The target was a KTSC domain-containing protein from Aurantimonas manganoxydans, or possibly one domain of it: MNSAGGDLIQSRRLGRSALFPRETMLRILAVLLLMTTVAHADDVLDRVKQVNNVRYAALTPSGSSVRAVVYDRHDTQVVRKLCEVSSDFRYVFIVPLGEFNKAHRELNRVPITRTVQHSCKG

The starting design was a 66-residue minibinder: QEKLSKEERKTIFQYAKEIAEEKKAKGVKEPIIFEVPKKYEKYAKDLEKFLEKKMGKDSFKIEIVD

Modelled complex:
Amino acid sequence: MNSAGGDLIQSRRLGRSALFPRETMLRILAVLLLMTTVAHADDVLDRVKQVNNVRYAALTPSGSSVRAVVYDRHDTQVVRKLCEVSSDFRYVFIVPLGEFNKAHRELNRVPITRTVQHSCKG
Amino acid sequence: QEKLSKEERKTIFQYAKEIAEEKKAKGVKEPIIFEVPKKYEKYAKDLEKFLEKKMGKDSFKIEIVD
């Protein structure tokens, strides 16, 4: 009785556990990953925007780089502080506010200008 | 001609699109003219494809400038 009951219960658990809990766990992990990824990106961007000298900021779609419009182009520490916000940042791209404002003076024209690229991992 | 890294291009294109979108939101009705310096002329086709996907092909024009 004990051996037969134990084997049957273990066989049911093993078979069902292997099929249903694994797939359910994967779906839960995928949802949690998506939710934490979105929350992490928002938190990172908020910290970027709180860096002194930063007027506007955006992350690249991968989240590995940040573009920042800076108020004072002569503040040389802004790049270092931006790189410190996340260890995942690879590049910081700086746009001086004056150049940002010049791009907005022309009614229907947008100049393509190079941003200043700085490596965080280099 | 100057070379731009993949990360630089993505940032430059996205920044330009964001400026254009802000201008359209402020009431600009004409197609937005994106001015590409001649040194970046080789990226103009990539910019065109990016902008067609993001804005629609009738909403912009690209001009090569000196």

The binder's first strand paired with the target's backbone at N108, V110 and I112. Its first helix lay across a surface that included target residues R67, F93, H104 and Q117. All structures and binding outcomes described here were computed, and none was measured.

## Design 1: E2I, S5D and E7D

In the starting binder, E2 formed a salt bridge with target R114, S5 hydrogen-bonded to target Q117, and E7 rested against target Y91 and F93. Together, E2I, S5D and E7D were predicted to reduce affinity greatly. No reliable binding arrangement emerged to explain the loss, and the starting sequence remained the working design.

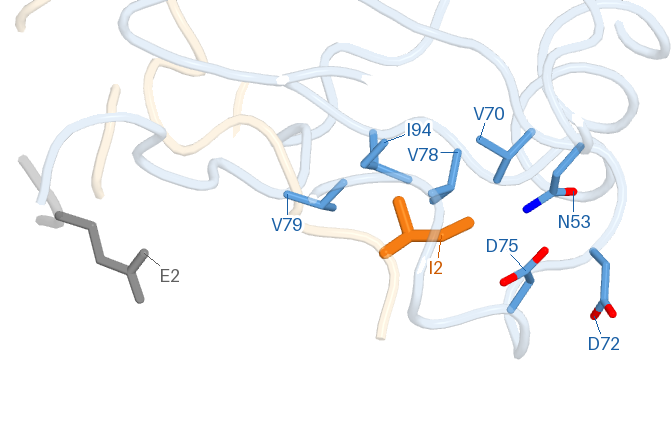
E2I overlaid on the earlier pose, with the old side chain gray, the new one orange, and target residues including V78, V79 and I94 blue. Dashes in these pictures mark polar contacts in a single prediction; the discussion ignores those that don't recur across predictions.

## Design 2: S5Y, E8H and V28M

Binder S5 and E8 both met target Q117, with E8 also touching F93 and pairing with R114, while binder V28 lay against target L107 and N108. Under S5Y, E8H and V28M, the modelled interface became much weaker. The binder could not be placed with confidence, and all three changes were dropped without any being singled out.

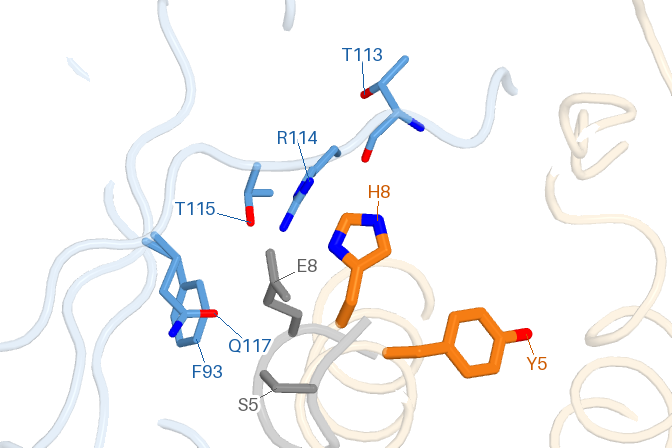
E8H and S5Y on the earlier pose, near target F93, R114 and Q117.

## Design 3: E8N and T11E

Binder E8 contacted target F93, R114 and Q117, and binder T11 touched target R67 and F93. Carrying E8N and T11E, the binder was improved in predicted binding and became the working design. N8 hydrogen-bonded to target T115 and Q117, while E11 formed a salt bridge with R67. Either change could have accounted for the gain.

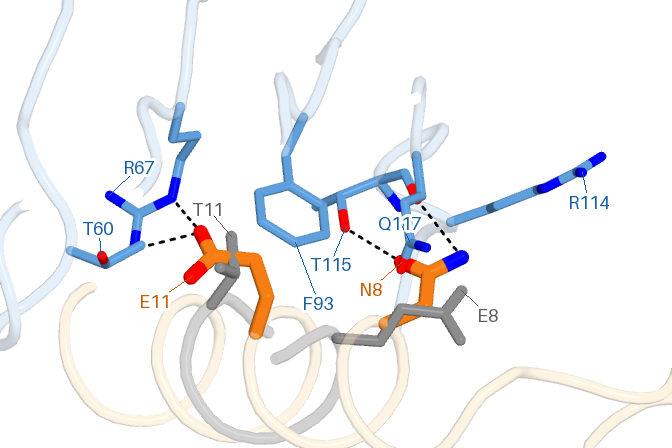
E8N and T11E with target R67, F93, T115 and Q117.

## Design 4: K23N

Binder K23, in the first helix, hydrogen-bonded to the target backbone at A103, E106 and R109. With K23N, the binder was predicted to hold the target far less firmly. It had no dependable pose and was set aside. Asparagine probably lacked the reach and charge that suit lysine to backbone carbonyls.

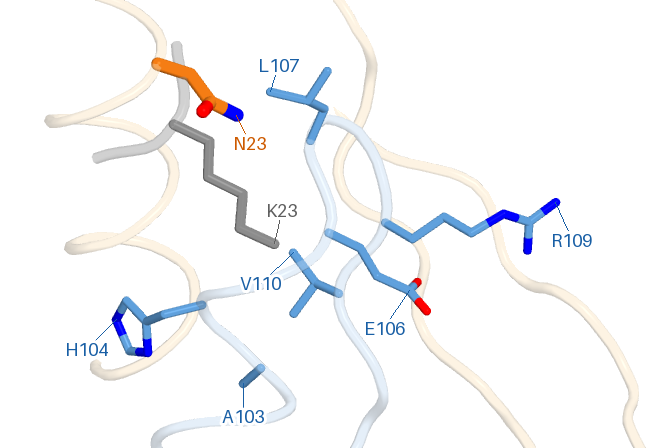
K23N on the earlier pose, near target A103, E106 and R109.

## Design 5: V36T

Binder V36, in the first strand, only grazed target I112. V36T was predicted to leave affinity about the same and was not adopted. The similarly shaped threonine also grazed I112, suggesting a peripheral position, although binder I19 lost contact with target A103.

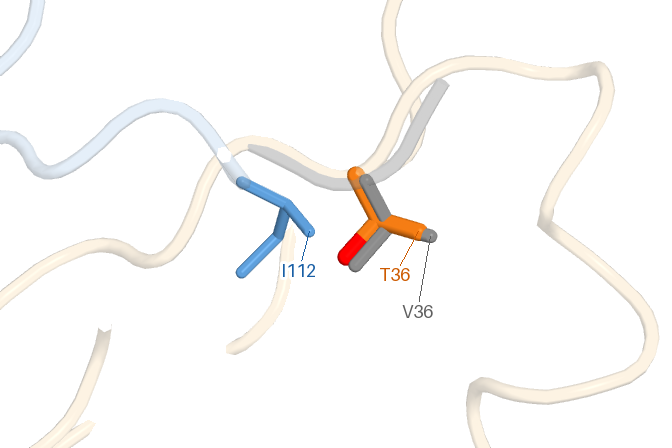
V36T beside target I112.

## Design 6: I33L

Binder I33 made backbone hydrogen bonds with target N108 and V110 and leaned on R109. Under I33L, the computed interface became much weaker, so isoleucine stayed. Leucine kept the same contacts, leaving the loss unexplained, though isoleucine's β-branching may have supported the strand better.

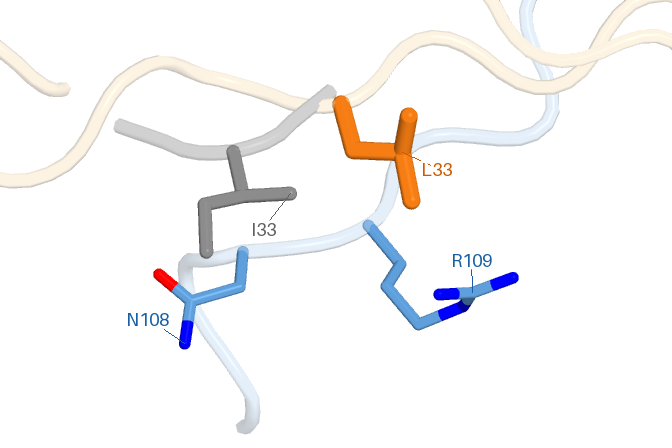
I33L with target N108 and R109.

## Design 7: I32T

Binder I32, in the same strand, sat against target N108 and V110. Carrying I32T, the binder was severely impaired in predicted binding. No credible complex emerged, and the change was dropped. A smaller, polar side chain presumably covered V110 less well.

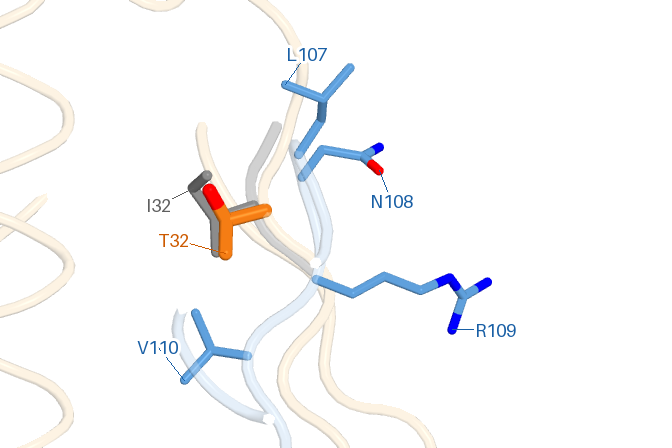
I32T on the earlier pose, near target N108 and V110.

## Design 8: E11Y

Binder E11 formed a salt bridge with target R67 and touched F93 and T115. With E11Y, the modelled binder held the target less firmly, and glutamate was retained. Tyrosine met target T60 and F93, which apparently did not repay the lost charge pair. Binder N8 also lost its bond to target Q117.

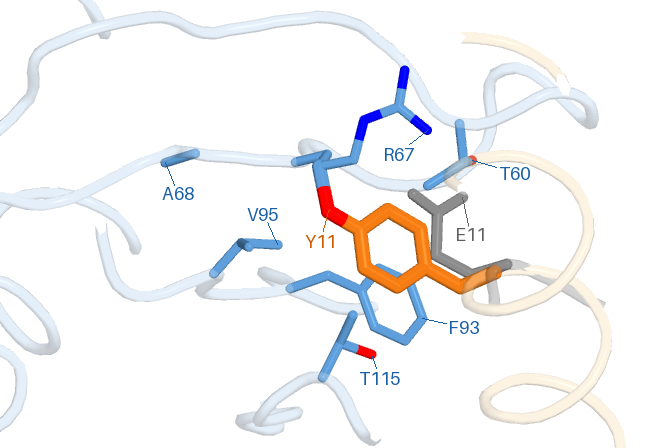
E11Y with target T60, R67 and F93.

## Design 9: E63A

Binder E63, in the second strand, formed a salt bridge with target R109. E63A was predicted to roughly preserve affinity and was not carried forward. Alanine made no lasting contact, so the bridge seemed dispensable, perhaps because binder E35 also paired with R109.

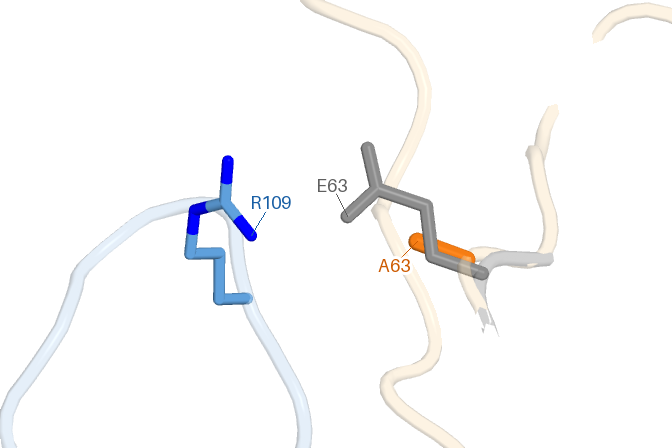
E63A near target R109.

## Design 10: K10M, I19V and V28I

Binder K10 had no consistent partner, I19 touched target A103, H104 and V110, and V28 met target L107 and N108. Under K10M, I19V and V28I, the predicted interface became stronger, and all three entered the working design. M10 stayed unengaged, V19 kept the same partners, and I28 also reached target E106. Binder Y15 traded target V95 for H104, while K23 exchanged its backbone bond to target E106 for bonds to R105 and L107. The fit around this loop may have improved, but no change was tested alone.

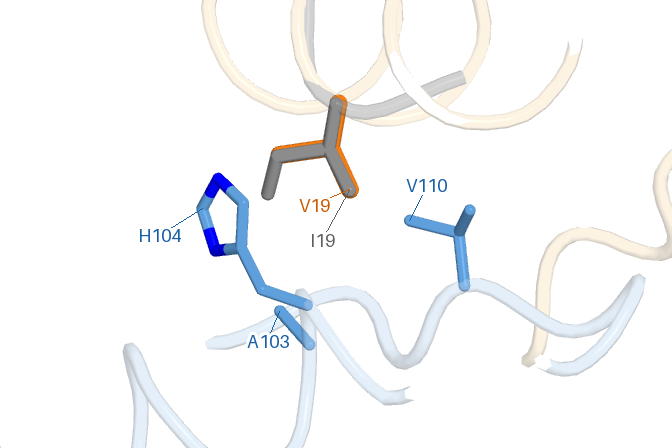
I19V with target A103, H104 and V110.

## Design 11: E35L

Binder E35 formed a salt bridge with target R109 and backbone bonds with V110 and I112. Carrying E35L, the binder was impaired in computed binding and was discarded. Leucine kept the strand pairing and touched target R109, V110 and P111. The missing charge probably mattered, although the hydrogen bonds of binder K23 also shifted.

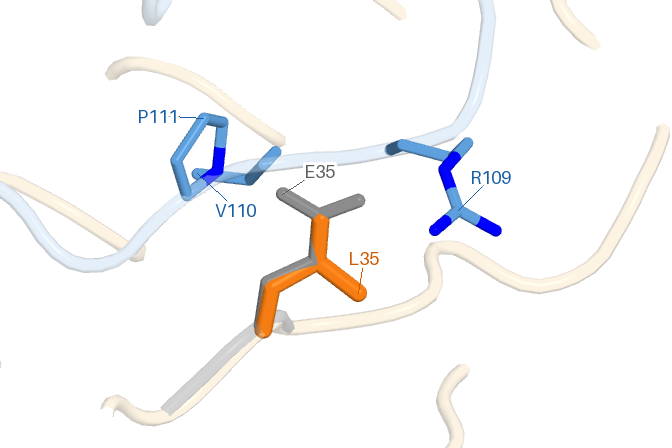
E35L with target R109, V110 and P111.

## Design 12: E11F

Binder E11 still paired with target R67 and rested on F93. With E11F, the binder was expected to hold the target far less firmly, so E11 stayed. Phenylalanine touched target F93 and T115, but the salt bridge disappeared, as did hydrogen bonds from binder S5 and N8. As with tyrosine, a ring seemed a poor substitute for the acid.

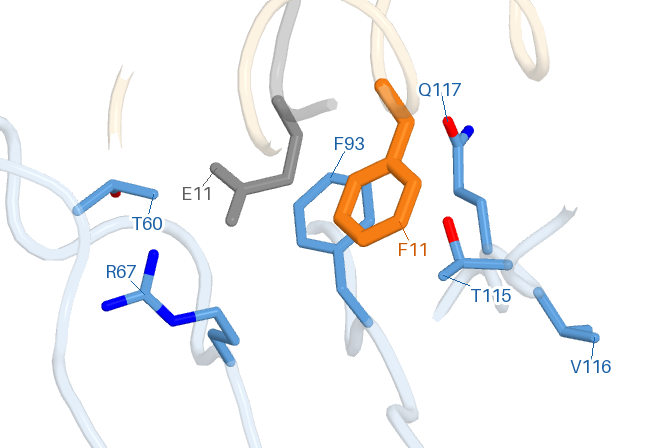
E11F with target R67, F93 and T115.

## Design 13: I12R, I32L and I33Q

Binder I12 touched target T115, while I32 and I33 lined target N108 to V110. I12R, I32L and I33Q were predicted to reduce affinity sharply and were not kept. The binder's placement became uncertain. Disturbed hydrophobic packing was a plausible cause, though the changes could not be separated.

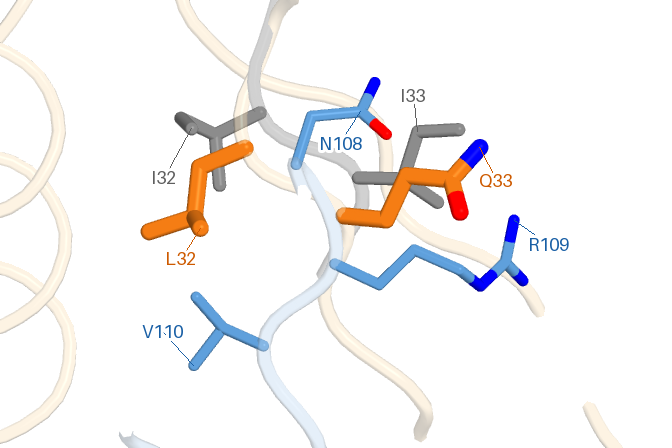
I33Q and I32L on the earlier pose, near target N108, R109 and V110.

## Design 14: E63Y

Binder E63 was still paired with target R109. Under E63Y, the modelled interface became weaker, and the change was rejected. Tyrosine only brushed R109. Because alanine had been tolerated, the ring's bulk was a likelier cause than the lost bridge.

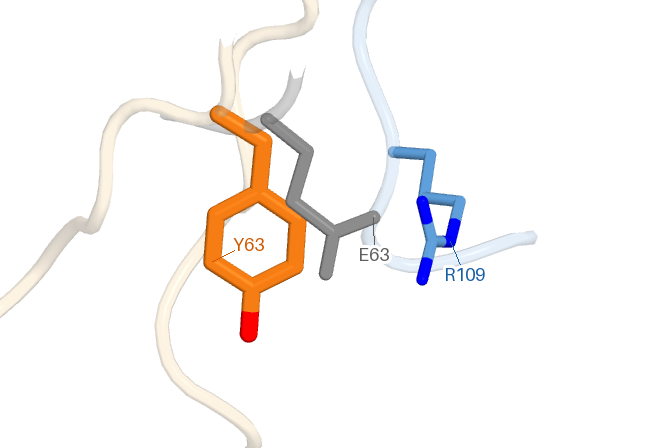
E63Y near target R109.

## Design 15: E7M and I33L

Binder E7 touched target Y91, and I33 paired with target N108 and V110. Carrying E7M and I33L, the binder was greatly impaired in predicted binding. It found no convincing pose and was dropped. I33L had been damaging alone and may have sufficed here, leaving the effect of E7M unknown.

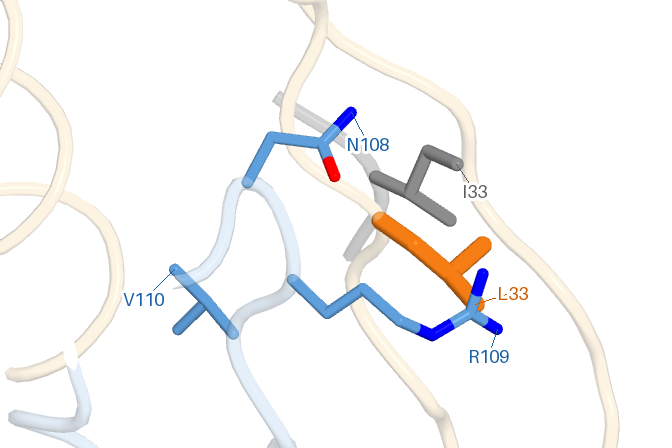
I33L on the earlier pose, near target N108, R109 and V110.

## Design 16: N8L

Binder N8 hydrogen-bonded to target T115 and Q117. With N8L, the binder was predicted to hold the target far more firmly and became the working design. Leucine settled against target F93, T115 and Q117, suggesting that nonpolar packing was worth more here than asparagine's hydrogen bonds. Elsewhere, target I112 gained contact with binder I12 and lost it with F34 and L47.

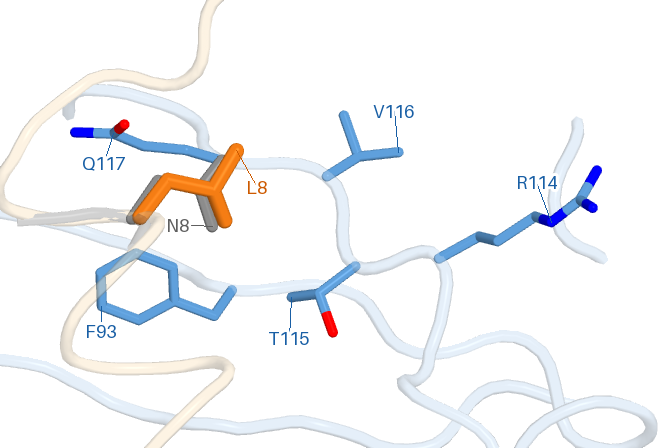
N8L with target F93, T115 and Q117.

## Design 17: L8S and E63D

Binder L8 covered target F93, T115 and Q117, and E63 paired with target R109. L8S with E63D was predicted to reduce affinity greatly, and neither was kept. D63 preserved the bridge, whereas S8 made only a backbone hydrogen bond to Q117. Lost leucine packing was the likelier cause, though it was not isolated.

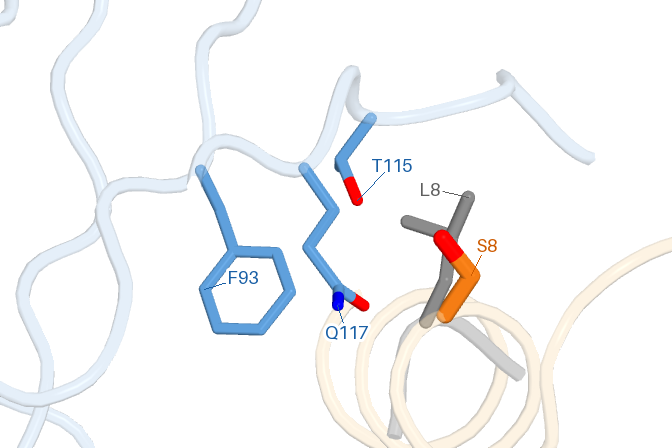
L8S with target F93, T115 and Q117.

## Design 18: V19Y, E30D and F34M

Binder V19 sat against target A103, H104 and V110, E30 against target N108, and F34 against target V110. Under V19Y, E30D and F34M, the computed interface became much weaker, and the working design stood. No trustworthy pose was obtained. Tyrosine may have crowded the site, but the other changes could also have contributed.

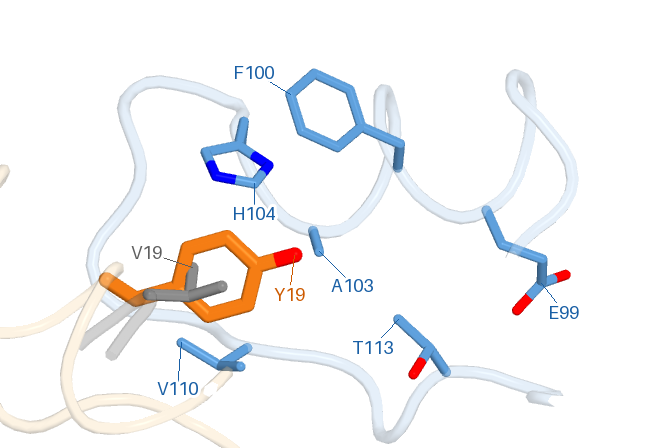
V19Y on the earlier pose, near target A103, H104 and V110.

## The final design

The best design came from design 16 and was predicted to bind far better than the start. It carried E8L, K10M, T11E, I19V and V28I: QEKLSKELRMEIFQYAKEVAEEKKAKGIKEPIIFEVPKKYEKYAKDLEKFLEKKMGKDSFKIEIVD

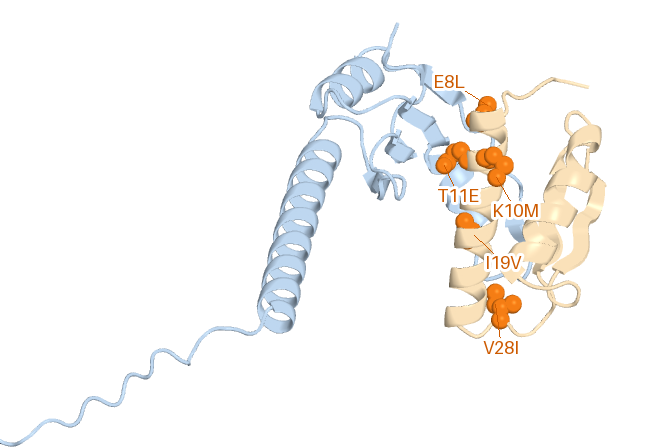
The final complex, with the target pale blue, the binder pale orange and side chains that differ from the start as orange spheres.

The predictions favored a binder strand paired with target N108 to I112, with isoleucine at binder positions 32 and 33 and glutamate at 35 facing target R109. Threonine at 32 and leucine at 33 or 35 each lowered predicted affinity.

Along the binder helix, they favored leucine at 8 against target F93, T115 and Q117, an acid at 11 beside target R67, and lysine at 23 reaching the target backbone between A103 and R109. Valine at 19 and isoleucine at loop position 28 were supported only as part of a group. The salt bridge from binder position 63 appeared optional, but the predictions argued against tyrosine there, aromatic rings at 11 and a short, neutral side chain at 23.